# Nanobody Substitutions Against an HTH psq-Type Domain Protein: Worked Problems

The target is an HTH psq-type domain-containing protein from unclassified Streptomyces; the binder is a nanobody.

Target sequence: MGPMFDQRSRTRRTNADVRAAQDRVYASRAALTATYQEGAGMAVLAAEYGVSRPWLRERFVEWGVPVRGRRTGVGGDAC

Starting binder sequence: DVQLVESGGGLVQPGGSLRLSCAASESFSRYNHDAWYRQGPGEQRELVAVIFSKSYTNYADSVKGRFTISRDNAKNMVYLLMSNLRPEDTAVYYCNRNFGSPWGQGTQVTVSS

Folding the sequences together gives this model.
């Protein structure tokens, strides 16, 4: 009981922090898209903006940006 | 809108070096994606180099190993160090922020003997 309550209260990024990071991604759509298309990795961009790679990938899909996947049957890529 | 002013171009011999400068009117943000482009006579403007973070820079194949993009965030300056220049590097060079800022006048680089 106490450990589960403590675990819930130990989350350190507030909802405001997460929303701010997500807002920066939306505000940077054009720059993110162009830099990705020039070869930047999804993981690098996600880390710099403080968002998860799966979440950022979903934004690119939403924006109609073709998302690079691993070639040849890497079935784990959600592309 | 951010205003970008290019400078540092000139006439140089093949094999020479130049450093281009780009002064920005707005303070640097860590989320700025800064780039250099160039446009040769009768050609379309092409991307030359990009800097996004300490760990990401990228270059057009034609300039890799010869050009280096950098920036001084405190001075709000973006640089392009060009080494081992060739006649085909002759162009007007432009900087751009976030792939959408208004284009400046550019700075002419001419590589000729």
């Amino acid at each position: 009981m106490g450990p589960m309550f403590d675990q819930r209260s130990r989350t350190r990024r507030t909802n405001a922090d997460v929303r701010a990071a997500q807002d920066r991604v939306y505000a940077s759509r054009a720059a993110l898209t162009a830099t990705y298309q020039e070869g930047a990795g999804m993981a690098v961009l996600a880390a710099e903006y403080g968002v998860s790679r799966p979440w950022l990938r979903e934004r690119f899909v939403e924006w109609g940006v073709p998302v690079r996947g691993r070639r040849t049957g890497v079935g784990g890529d959600a592309c | 809108d951010v205003q970008l002013v290019e400078s540092g171009g000139g006439l140089v011999q093949p094999g020479g070096s130049l450093r281009l400068s780009c002064a920005a009117s707005e303070s640097f943000s860590r989320y700025n994606h800064d780039a250099w482009y160039r446009q040769g006579p009768g050609e379309q403007r092409e991307l030359v180099a990009v800097i996004f973070s300490k760990s990401y820079t990228n270059y057009a194949d034609s300039v890799k190993g010869r050009f280096t993009i950098s920036r001084d965030n405190a001075k709000n300056m973006v640089y392009l160090l060009m080494s081992n220049l060739r006649p085909e590097d002759t162009a007007v060079y432009y900087c751009n922020r976030n792939f959408g800022s208004p284009w400046g006048q550019g700075t002419q680089v001419t590589v000729s003997s």

Every structure and binding outcome below is computed from modelled complexes of the two proteins, not measured.

## 1. p.Tyr31Asn

Problem: Binder residue Tyr31 (numbered sequentially along the chain) lies in CDR1. What does p.Tyr31Asn do to the starting design?

Solution: The mutant ranks far worse, so the starting design remains the running best. Tyr31 hydrogen-bonds to target Arg24 and packs against Arg24 and Tyr49. With Asn31 the model finds no reliable placement, so no new contacts can be read. Asparagine is smaller and not aromatic, and the lost packing is a likely reason.

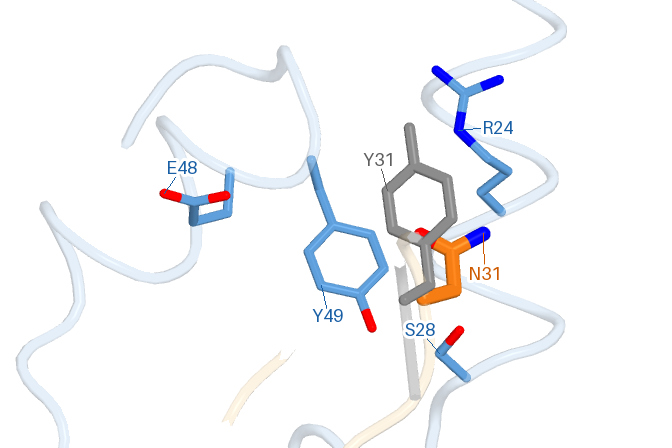
Close-up of p.Tyr31Asn laid onto the earlier design's pose, with the old side chain gray, the new one orange, and target Arg24, Ser28, Glu48 and Tyr49 blue. The close-ups each come from a single predicted structure, whose polar contacts are dashed; the discussion ignores those that don't recur across predictions.

## 2. p.Phe99Ser

Problem: Phe99 is in CDR3. How does the running best respond to p.Phe99Ser?

Solution: Predicted binding is greatly reduced, and the substitution is dropped. Phe99 packs against target Ala31, Ala34 and Thr35, a mostly nonpolar surface. The model has no trustworthy pose for Ser99. Serine is small and polar, so it probably cannot replace that aromatic packing here.

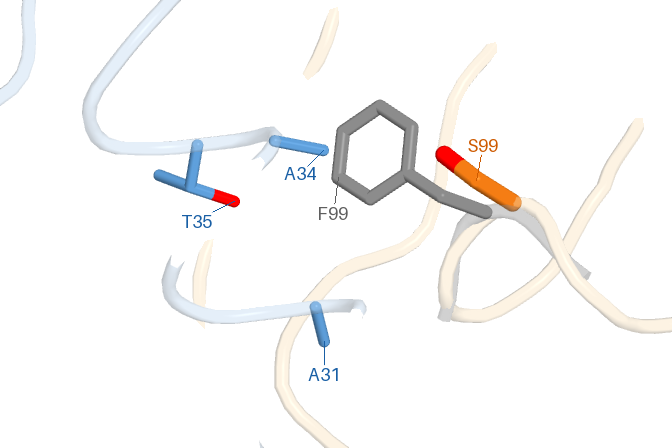
Close-up of p.Phe99Ser laid onto the earlier design's pose, with target Ala31, Ala34 and Thr35.

## 3. p.Tyr56Arg

Problem: Tyr56 sits in CDR2. Can arginine take its place?

Solution: The modelled interaction gets much weaker, and Tyr56 stays. Its ring packs against target Thr35 and Ala40, and its side chain hydrogen-bonds to the backbone of Ala40. Arg56 yields no dependable complex. Arginine is long enough to reach, but it brings a charge in place of an aromatic ring, which may suit this uncharged spot poorly.

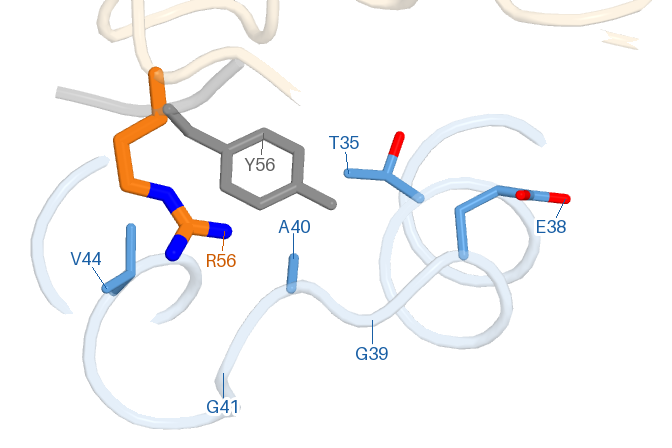
Close-up of p.Tyr56Arg laid onto the earlier design's pose, with target Thr35, Glu38, Gly39, Ala40, Gly41 and Val44.

## 4. p.His33Phe

Problem: His33 belongs to CDR1. What follows from p.His33Phe, which exchanges one aromatic side chain for another?

Solution: Computed binding goes down sharply; the running best is unchanged. His33 packs against target Ala31, Leu32 and Thr35, and its side chain hydrogen-bonds to Thr35, Tyr49 and the backbone of Ala31. No confident placement emerges for Phe33. Phenylalanine can pack but its side chain cannot make those hydrogen bonds, a plausible cause.

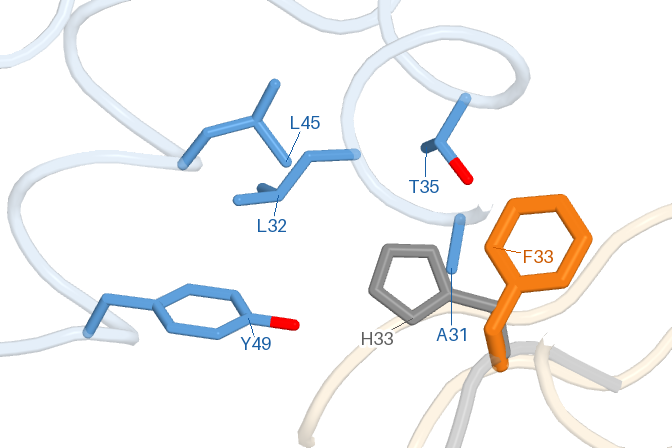
Close-up of p.His33Phe laid onto the earlier design's pose, with target Ala31, Leu32, Thr35, Leu45 and Tyr49.

## 5. p.His33Glu + p.Ser53Gly

Problem: This mutant pairs a CDR1 substitution with one in CDR2. How does it fare?

Solution: It ranks far worse and is not carried forward. His33 supplies the packing and hydrogen bonds described in problem 4, while Ser53 packs against target Glu48. Neither new residue has a readable pose. Glutamate puts a negative charge against a largely uncharged patch, which may hurt, but the pair cannot show which substitution matters.

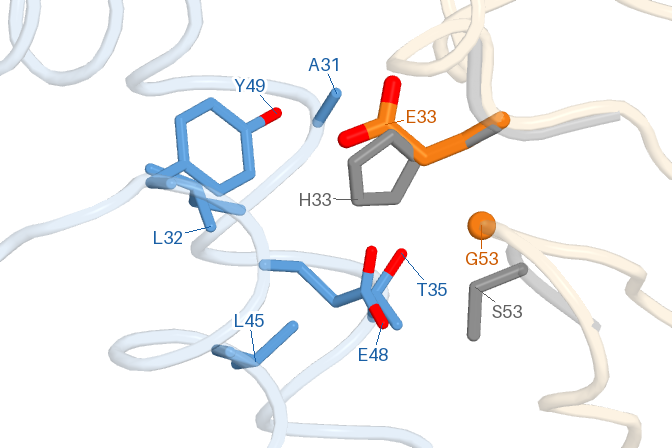
Close-up of p.His33Glu + p.Ser53Gly laid onto the earlier design's pose, with target Ala31, Leu32, Thr35, Leu45, Glu48 and Tyr49.

## 6. p.His33Leu + p.Ser53Gly

Problem: Glycine is again at position 53, now alongside leucine at 33. Does a nonpolar side chain change the result?

Solution: No: the mutant is expected to reduce affinity severely, and His33 and Ser53 both stay. The model again cannot settle on a complex. Leucine can pack against Ala31 and Leu32 but cannot replace histidine's side-chain hydrogen bonds. That may contribute, though the loss of Ser53 is not separated from it.

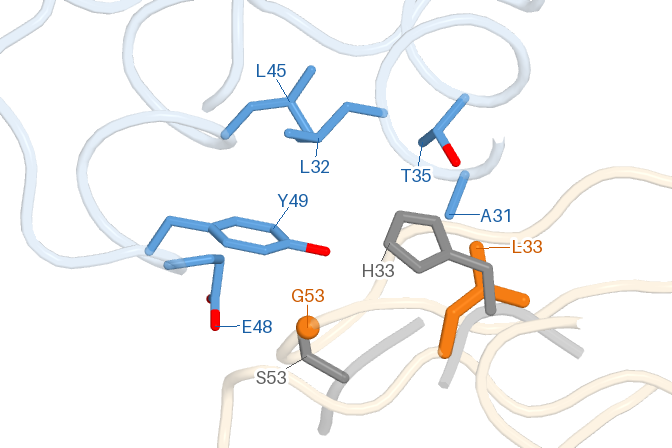
Close-up of p.His33Leu + p.Ser53Gly, with target Ala31, Leu32, Thr35, Leu45, Glu48 and Tyr49.

## 7. p.Phe52Tyr

Problem: Phe52, in CDR2, differs from tyrosine by a single hydroxyl. Does p.Phe52Tyr matter?

Solution: In the predictions it matters a great deal: the mutant ranks far worse, and Phe52 is kept. Phe52 packs against target Leu45, Glu48 and Tyr49, with no hydrogen bond. Tyr52 gets no pose worth interpreting. The added polar group may be unwelcome at a contact made by packing alone.

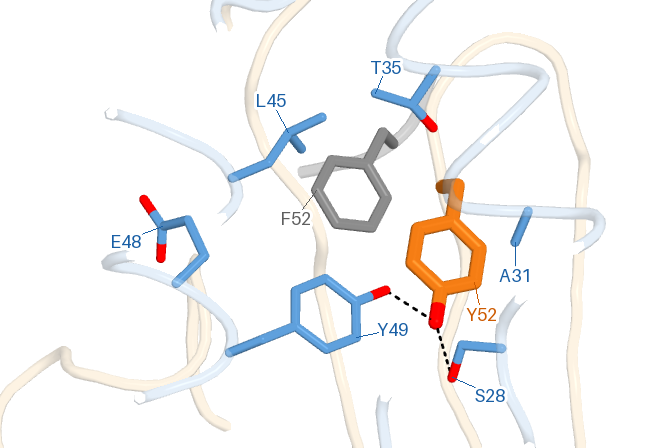
Close-up of p.Phe52Tyr, with target Ser28, Ala31, Thr35, Leu45, Glu48 and Tyr49.

## 8. p.Tyr56Asn

Problem: Position 56 in CDR2 returns, this time with a small, neutral side chain. What does p.Tyr56Asn do?

Solution: Predicted binding is again reduced by a wide margin, and the running best stands. Tyr56 had packed against Thr35 and Ala40 and hydrogen-bonded to the Ala40 backbone; Asn56 gives no reliable complex. Asparagine is polar but has no ring. Like arginine before it, it lacks tyrosine's aromatic surface, a reason that would fit both failures.

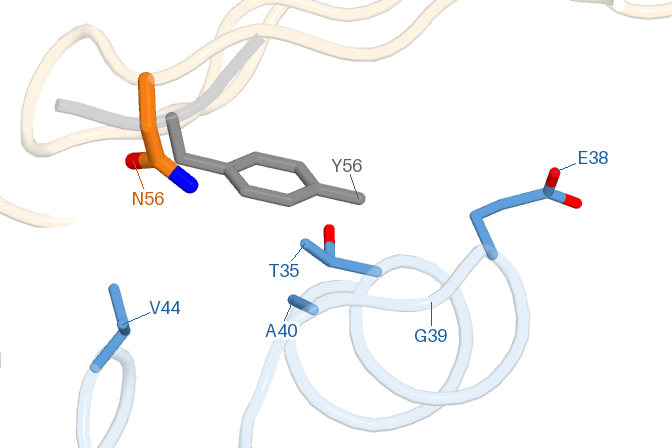
Close-up of p.Tyr56Asn laid onto the earlier design's pose, with target Thr35, Glu38, Gly39, Ala40 and Val44.

## 9. p.Asn58Asp

Problem: Asn58 is a CDR2 residue, and aspartate is almost the same size. Is p.Asn58Asp tolerated?

Solution: It is not, according to the model: the interaction becomes far weaker, and Asn58 remains. Its side chain hydrogen-bonds to the backbone of target Glu38. The pose is lost with Asp58. Size barely changes, so the new negative charge, close to an acidic target residue, is the likelier problem.

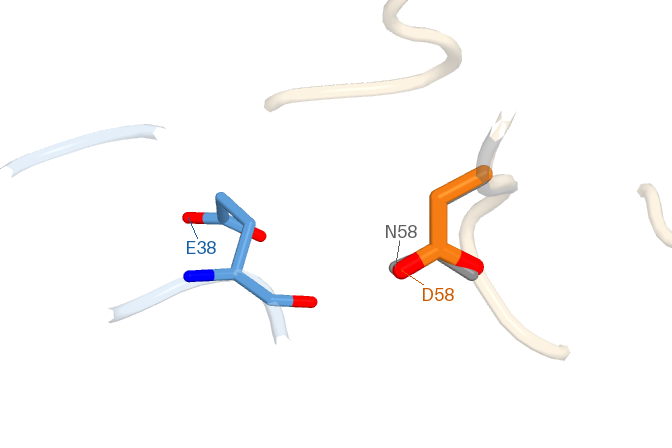
Close-up of p.Asn58Asp laid onto the earlier design's pose, with target Glu38.

## 10. p.His33Glu

Problem: Problem 5 joined this CDR1 substitution to p.Ser53Gly. What does p.His33Glu do with Ser53 left in place?

Solution: Alone, it still ranks far worse, and the running best does not change. The packing and hydrogen bonds of His33 again give way to an unresolved pose. Glutamate at 33 is therefore enough for a large predicted loss, without any help from Gly53. Its charge remains a reasonable suspect.

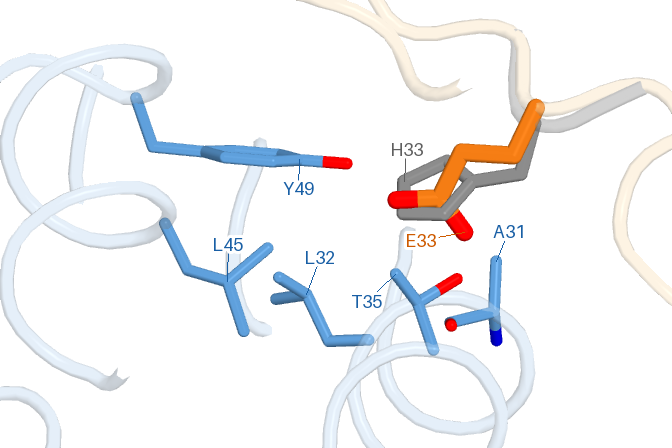
Close-up of p.His33Glu laid onto the earlier design's pose, with target Ala31, Leu32, Thr35, Leu45 and Tyr49.

## 11. p.Asn58Gln

Problem: Glutamine keeps the amide of Asn58 but is longer. Does p.Asn58Gln preserve the CDR2 contact?

Solution: Computed binding falls steeply, and the substitution is set aside. Asn58 had hydrogen-bonded to the Glu38 backbone, and no credible placement is found for Gln58. Since the chemical group is the same, the extra length is the probable difficulty. Size and charge both seem to count at this position.

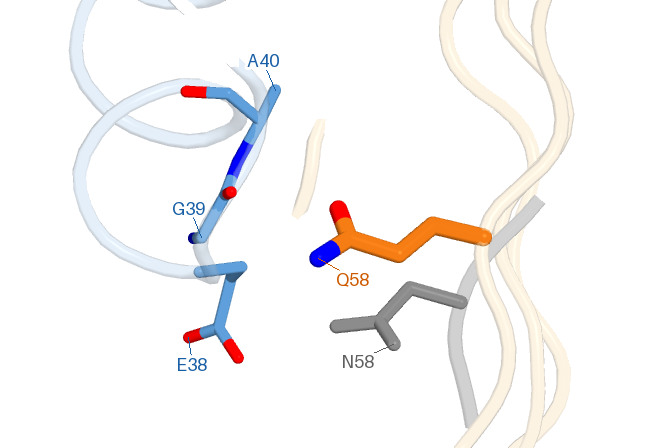
Close-up of p.Asn58Gln, with target Glu38, Gly39 and Ala40.

## 12. p.Arg30Ile + p.Ser53Gly

Problem: Arg30 is in CDR1 and Ser53 in CDR2. What happens when both are replaced?

Solution: The mutant ranks worse, though less drastically than those before it, and it is not adopted. Arg30 forms a salt bridge with target Glu48 and hydrogen-bonds to its backbone; Ile30 makes no steady contact, and Gly53 only grazes Glu48. His33 gains a hydrogen bond to Glu38 but loses its contacts with Ala31 and Leu32, which Phe52 now packs against. Uncharged isoleucine cannot form the salt bridge, a likely part of the loss, but the two effects are not separated.

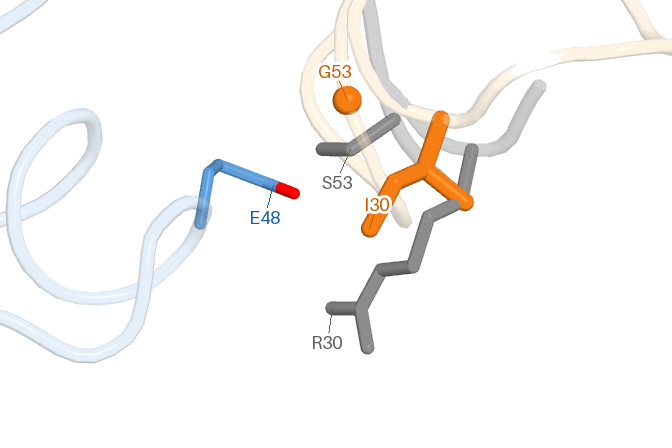
Close-up of p.Arg30Ile + p.Ser53Gly, with target Glu48.

## 13. p.His33Lys

Problem: Position 33 in CDR1 now receives a positive charge. How does p.His33Lys perform?

Solution: It is expected to reduce affinity greatly, so His33 stays. As with glutamate, the histidine contacts are replaced by a complex the model cannot place. Charges of either sign fail here, which suggests that this mostly uncharged patch disfavors a charged side chain.

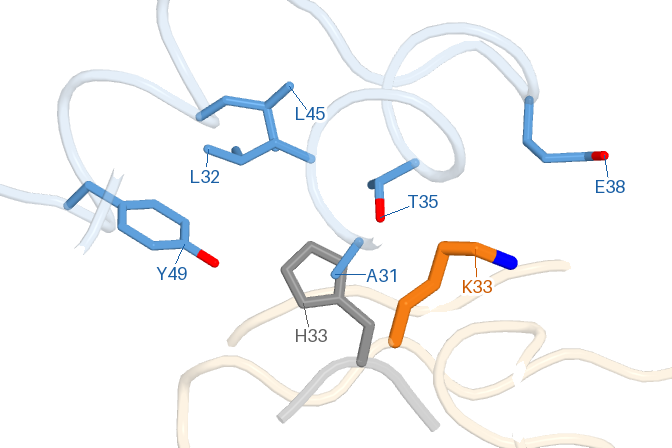
Close-up of p.His33Lys, with target Ala31, Leu32, Thr35, Glu38, Leu45 and Tyr49.

## 14. p.Ser55Ile

Problem: Ser55, in CDR2, touches target Val44 and Glu48 only lightly. What does p.Ser55Ile do?

Solution: The mutant ranks better and becomes the running best, so Ile55 is carried forward. Ile55 itself makes no steady target contact. Elsewhere, Tyr56 gains a side-chain hydrogen bond to the Glu38 backbone, while His33 loses the one to the Ala31 backbone. These contacts do not clearly explain the predicted gain.

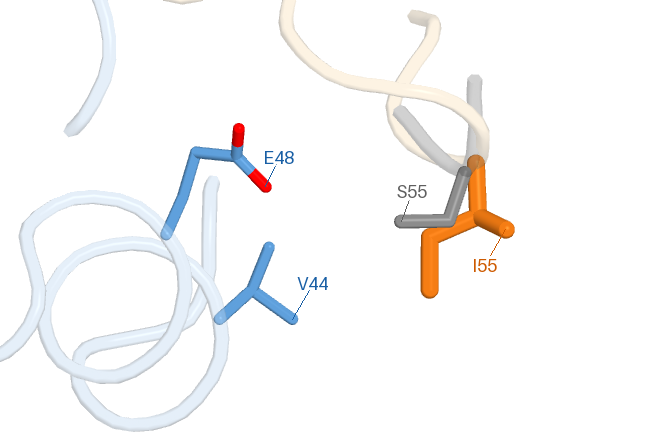
Close-up of p.Ser55Ile, with target Val44 and Glu48.

## 15. p.Ser53Gly + p.Thr57Ile

Problem: Two CDR2 substitutions are added to the Ile55 design. Do they help?

Solution: They do not: predicted binding drops heavily, and the Ile55 design stays in front. Ser53 packs against Glu48, whereas Thr57 has no steady target contact. Neither replacement has a pose that can be trusted. The contacts do not say which substitution is responsible, or why the drop is so large.

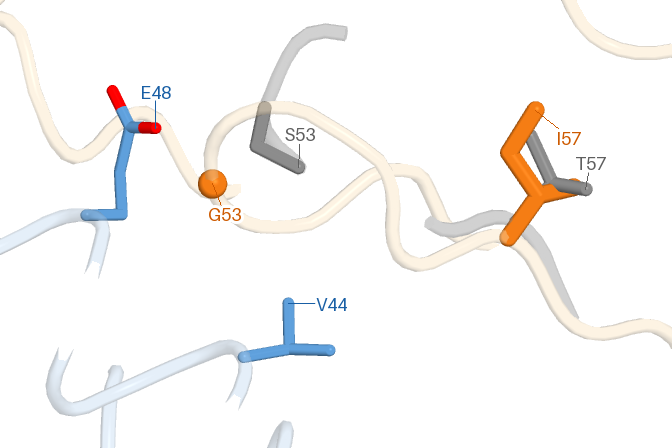
Close-up of p.Ser53Gly + p.Thr57Ile laid onto the earlier design's pose, with target Val44 and Glu48.

## 16. p.Phe52Met + p.Phe99Gly

Problem: This mutant replaces two phenylalanines, one in CDR2 and one in CDR3. What is the result?

Solution: It ranks far worse, leaving the running best as it was. Phe52 packs against Leu45, Glu48 and Tyr49; Phe99 packs against Ala31, Ala34 and Thr35. The model offers no firm pose for Met52 or Gly99. Losing two aromatic side chains at once may be too much, but their shares cannot be divided.

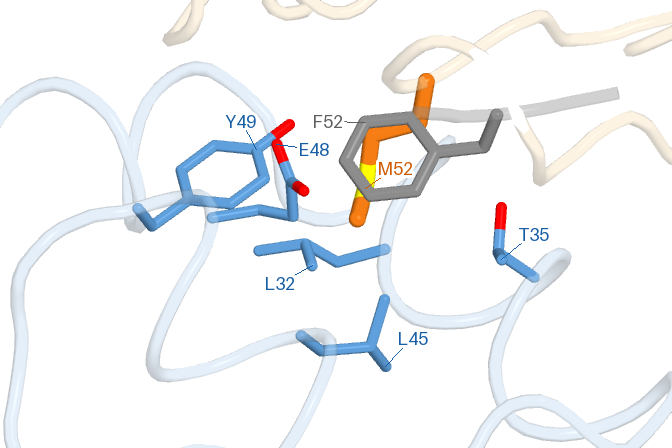
Close-up of p.Phe52Met, with target Leu32, Thr35, Leu45, Glu48 and Tyr49.

## 17. p.His33Met + p.Phe99Gly

Problem: Gly99 appears again, now with methionine at position 33 and Phe52 intact. How does this pair do?

Solution: The modelled interaction gets stronger, and both substitutions join Ile55 in the running best. His33 had packed against Ala31, Leu32 and Thr35 and hydrogen-bonded to Thr35 and Tyr49. Met33 packs against Thr35, Glu48 and Tyr49, and its backbone hydrogen-bonds to Glu48. Gly99 exchanges phenylalanine's packing for a backbone hydrogen bond to Ser28.

The whole pose shifts. Leu47 now reaches Ala30, Val50 reaches Ala31 and Phe52 reaches Thr35, while Tyr31 loses its contacts with Arg24 and Tyr49. Flexible, uncharged methionine may suit the new arrangement, but neither substitution can be credited alone.

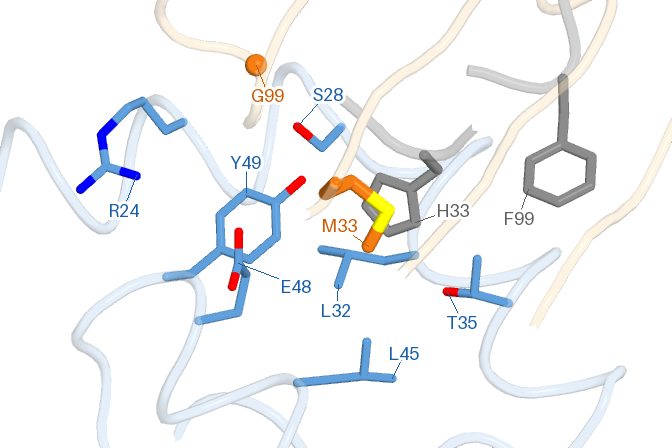
Close-up of p.His33Met + p.Phe99Gly, with target Arg24, Ser28, Leu32, Thr35, Leu45, Glu48 and Tyr49.

## The overall best

The best design carries p.His33Met + p.Ser55Ile + p.Phe99Gly and ranks far better than the start, with moderate confidence in its modelled interface.

Final binder sequence: DVQLVESGGGLVQPGGSLRLSCAASESFSRYNMDAWYRQGPGEQRELVAVIFSKIYTNYADSVKGRFTISRDNAKNMVYLLMSNLRPEDTAVYYCNRNGGSPWGQGTQVTVSS

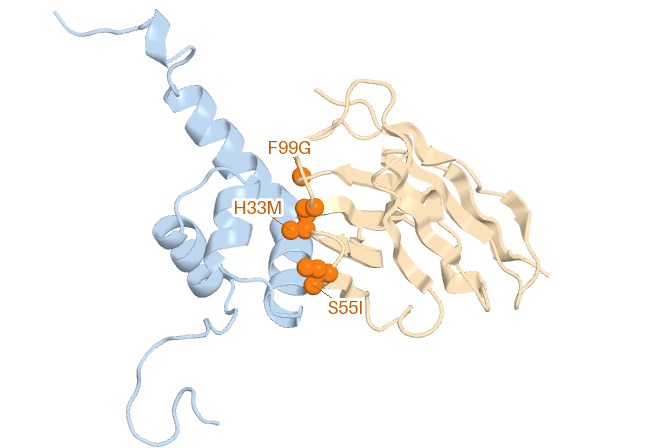
The whole final complex, with the target pale blue, the binder pale orange, and the side chains that differ from the start shown as orange spheres.

## What this target wants from a binder

The predictions favor a nonpolar core with well-placed polar contacts around it. In the final model, binder Phe52 packs against Thr35, Ala40, Val44, Leu45 and Glu48, helped by Leu47 and Val50 against Ala31. Keep phenylalanine at 52: tyrosine fails alone, and methionine fails alongside Gly99.

Keep tyrosine at 56, where arginine and asparagine both fail, and asparagine at 58, where a charge or extra length is predicted to be costly. Asn98, never varied, hydrogen-bonds to Arg24 and Glu48 in the final model and is worth preserving.

At 33, avoid charge. Phenylalanine also fails, as does leucine paired with Gly53, so being nonpolar is not enough. Methionine succeeds only together with Gly99, in a shifted pose. Gly99 in turn fails beside Met52, and Ser99 fails alone, so treat positions 33 and 99 as a pair.

Isoleucine at 55 is favored for reasons the contacts leave open. Tyr31 and Arg30 matter in the starting pose but make no listed contact in the final one, so their value there is uncertain. Gly53 appears only in losing pairs, and its own effect is unresolved.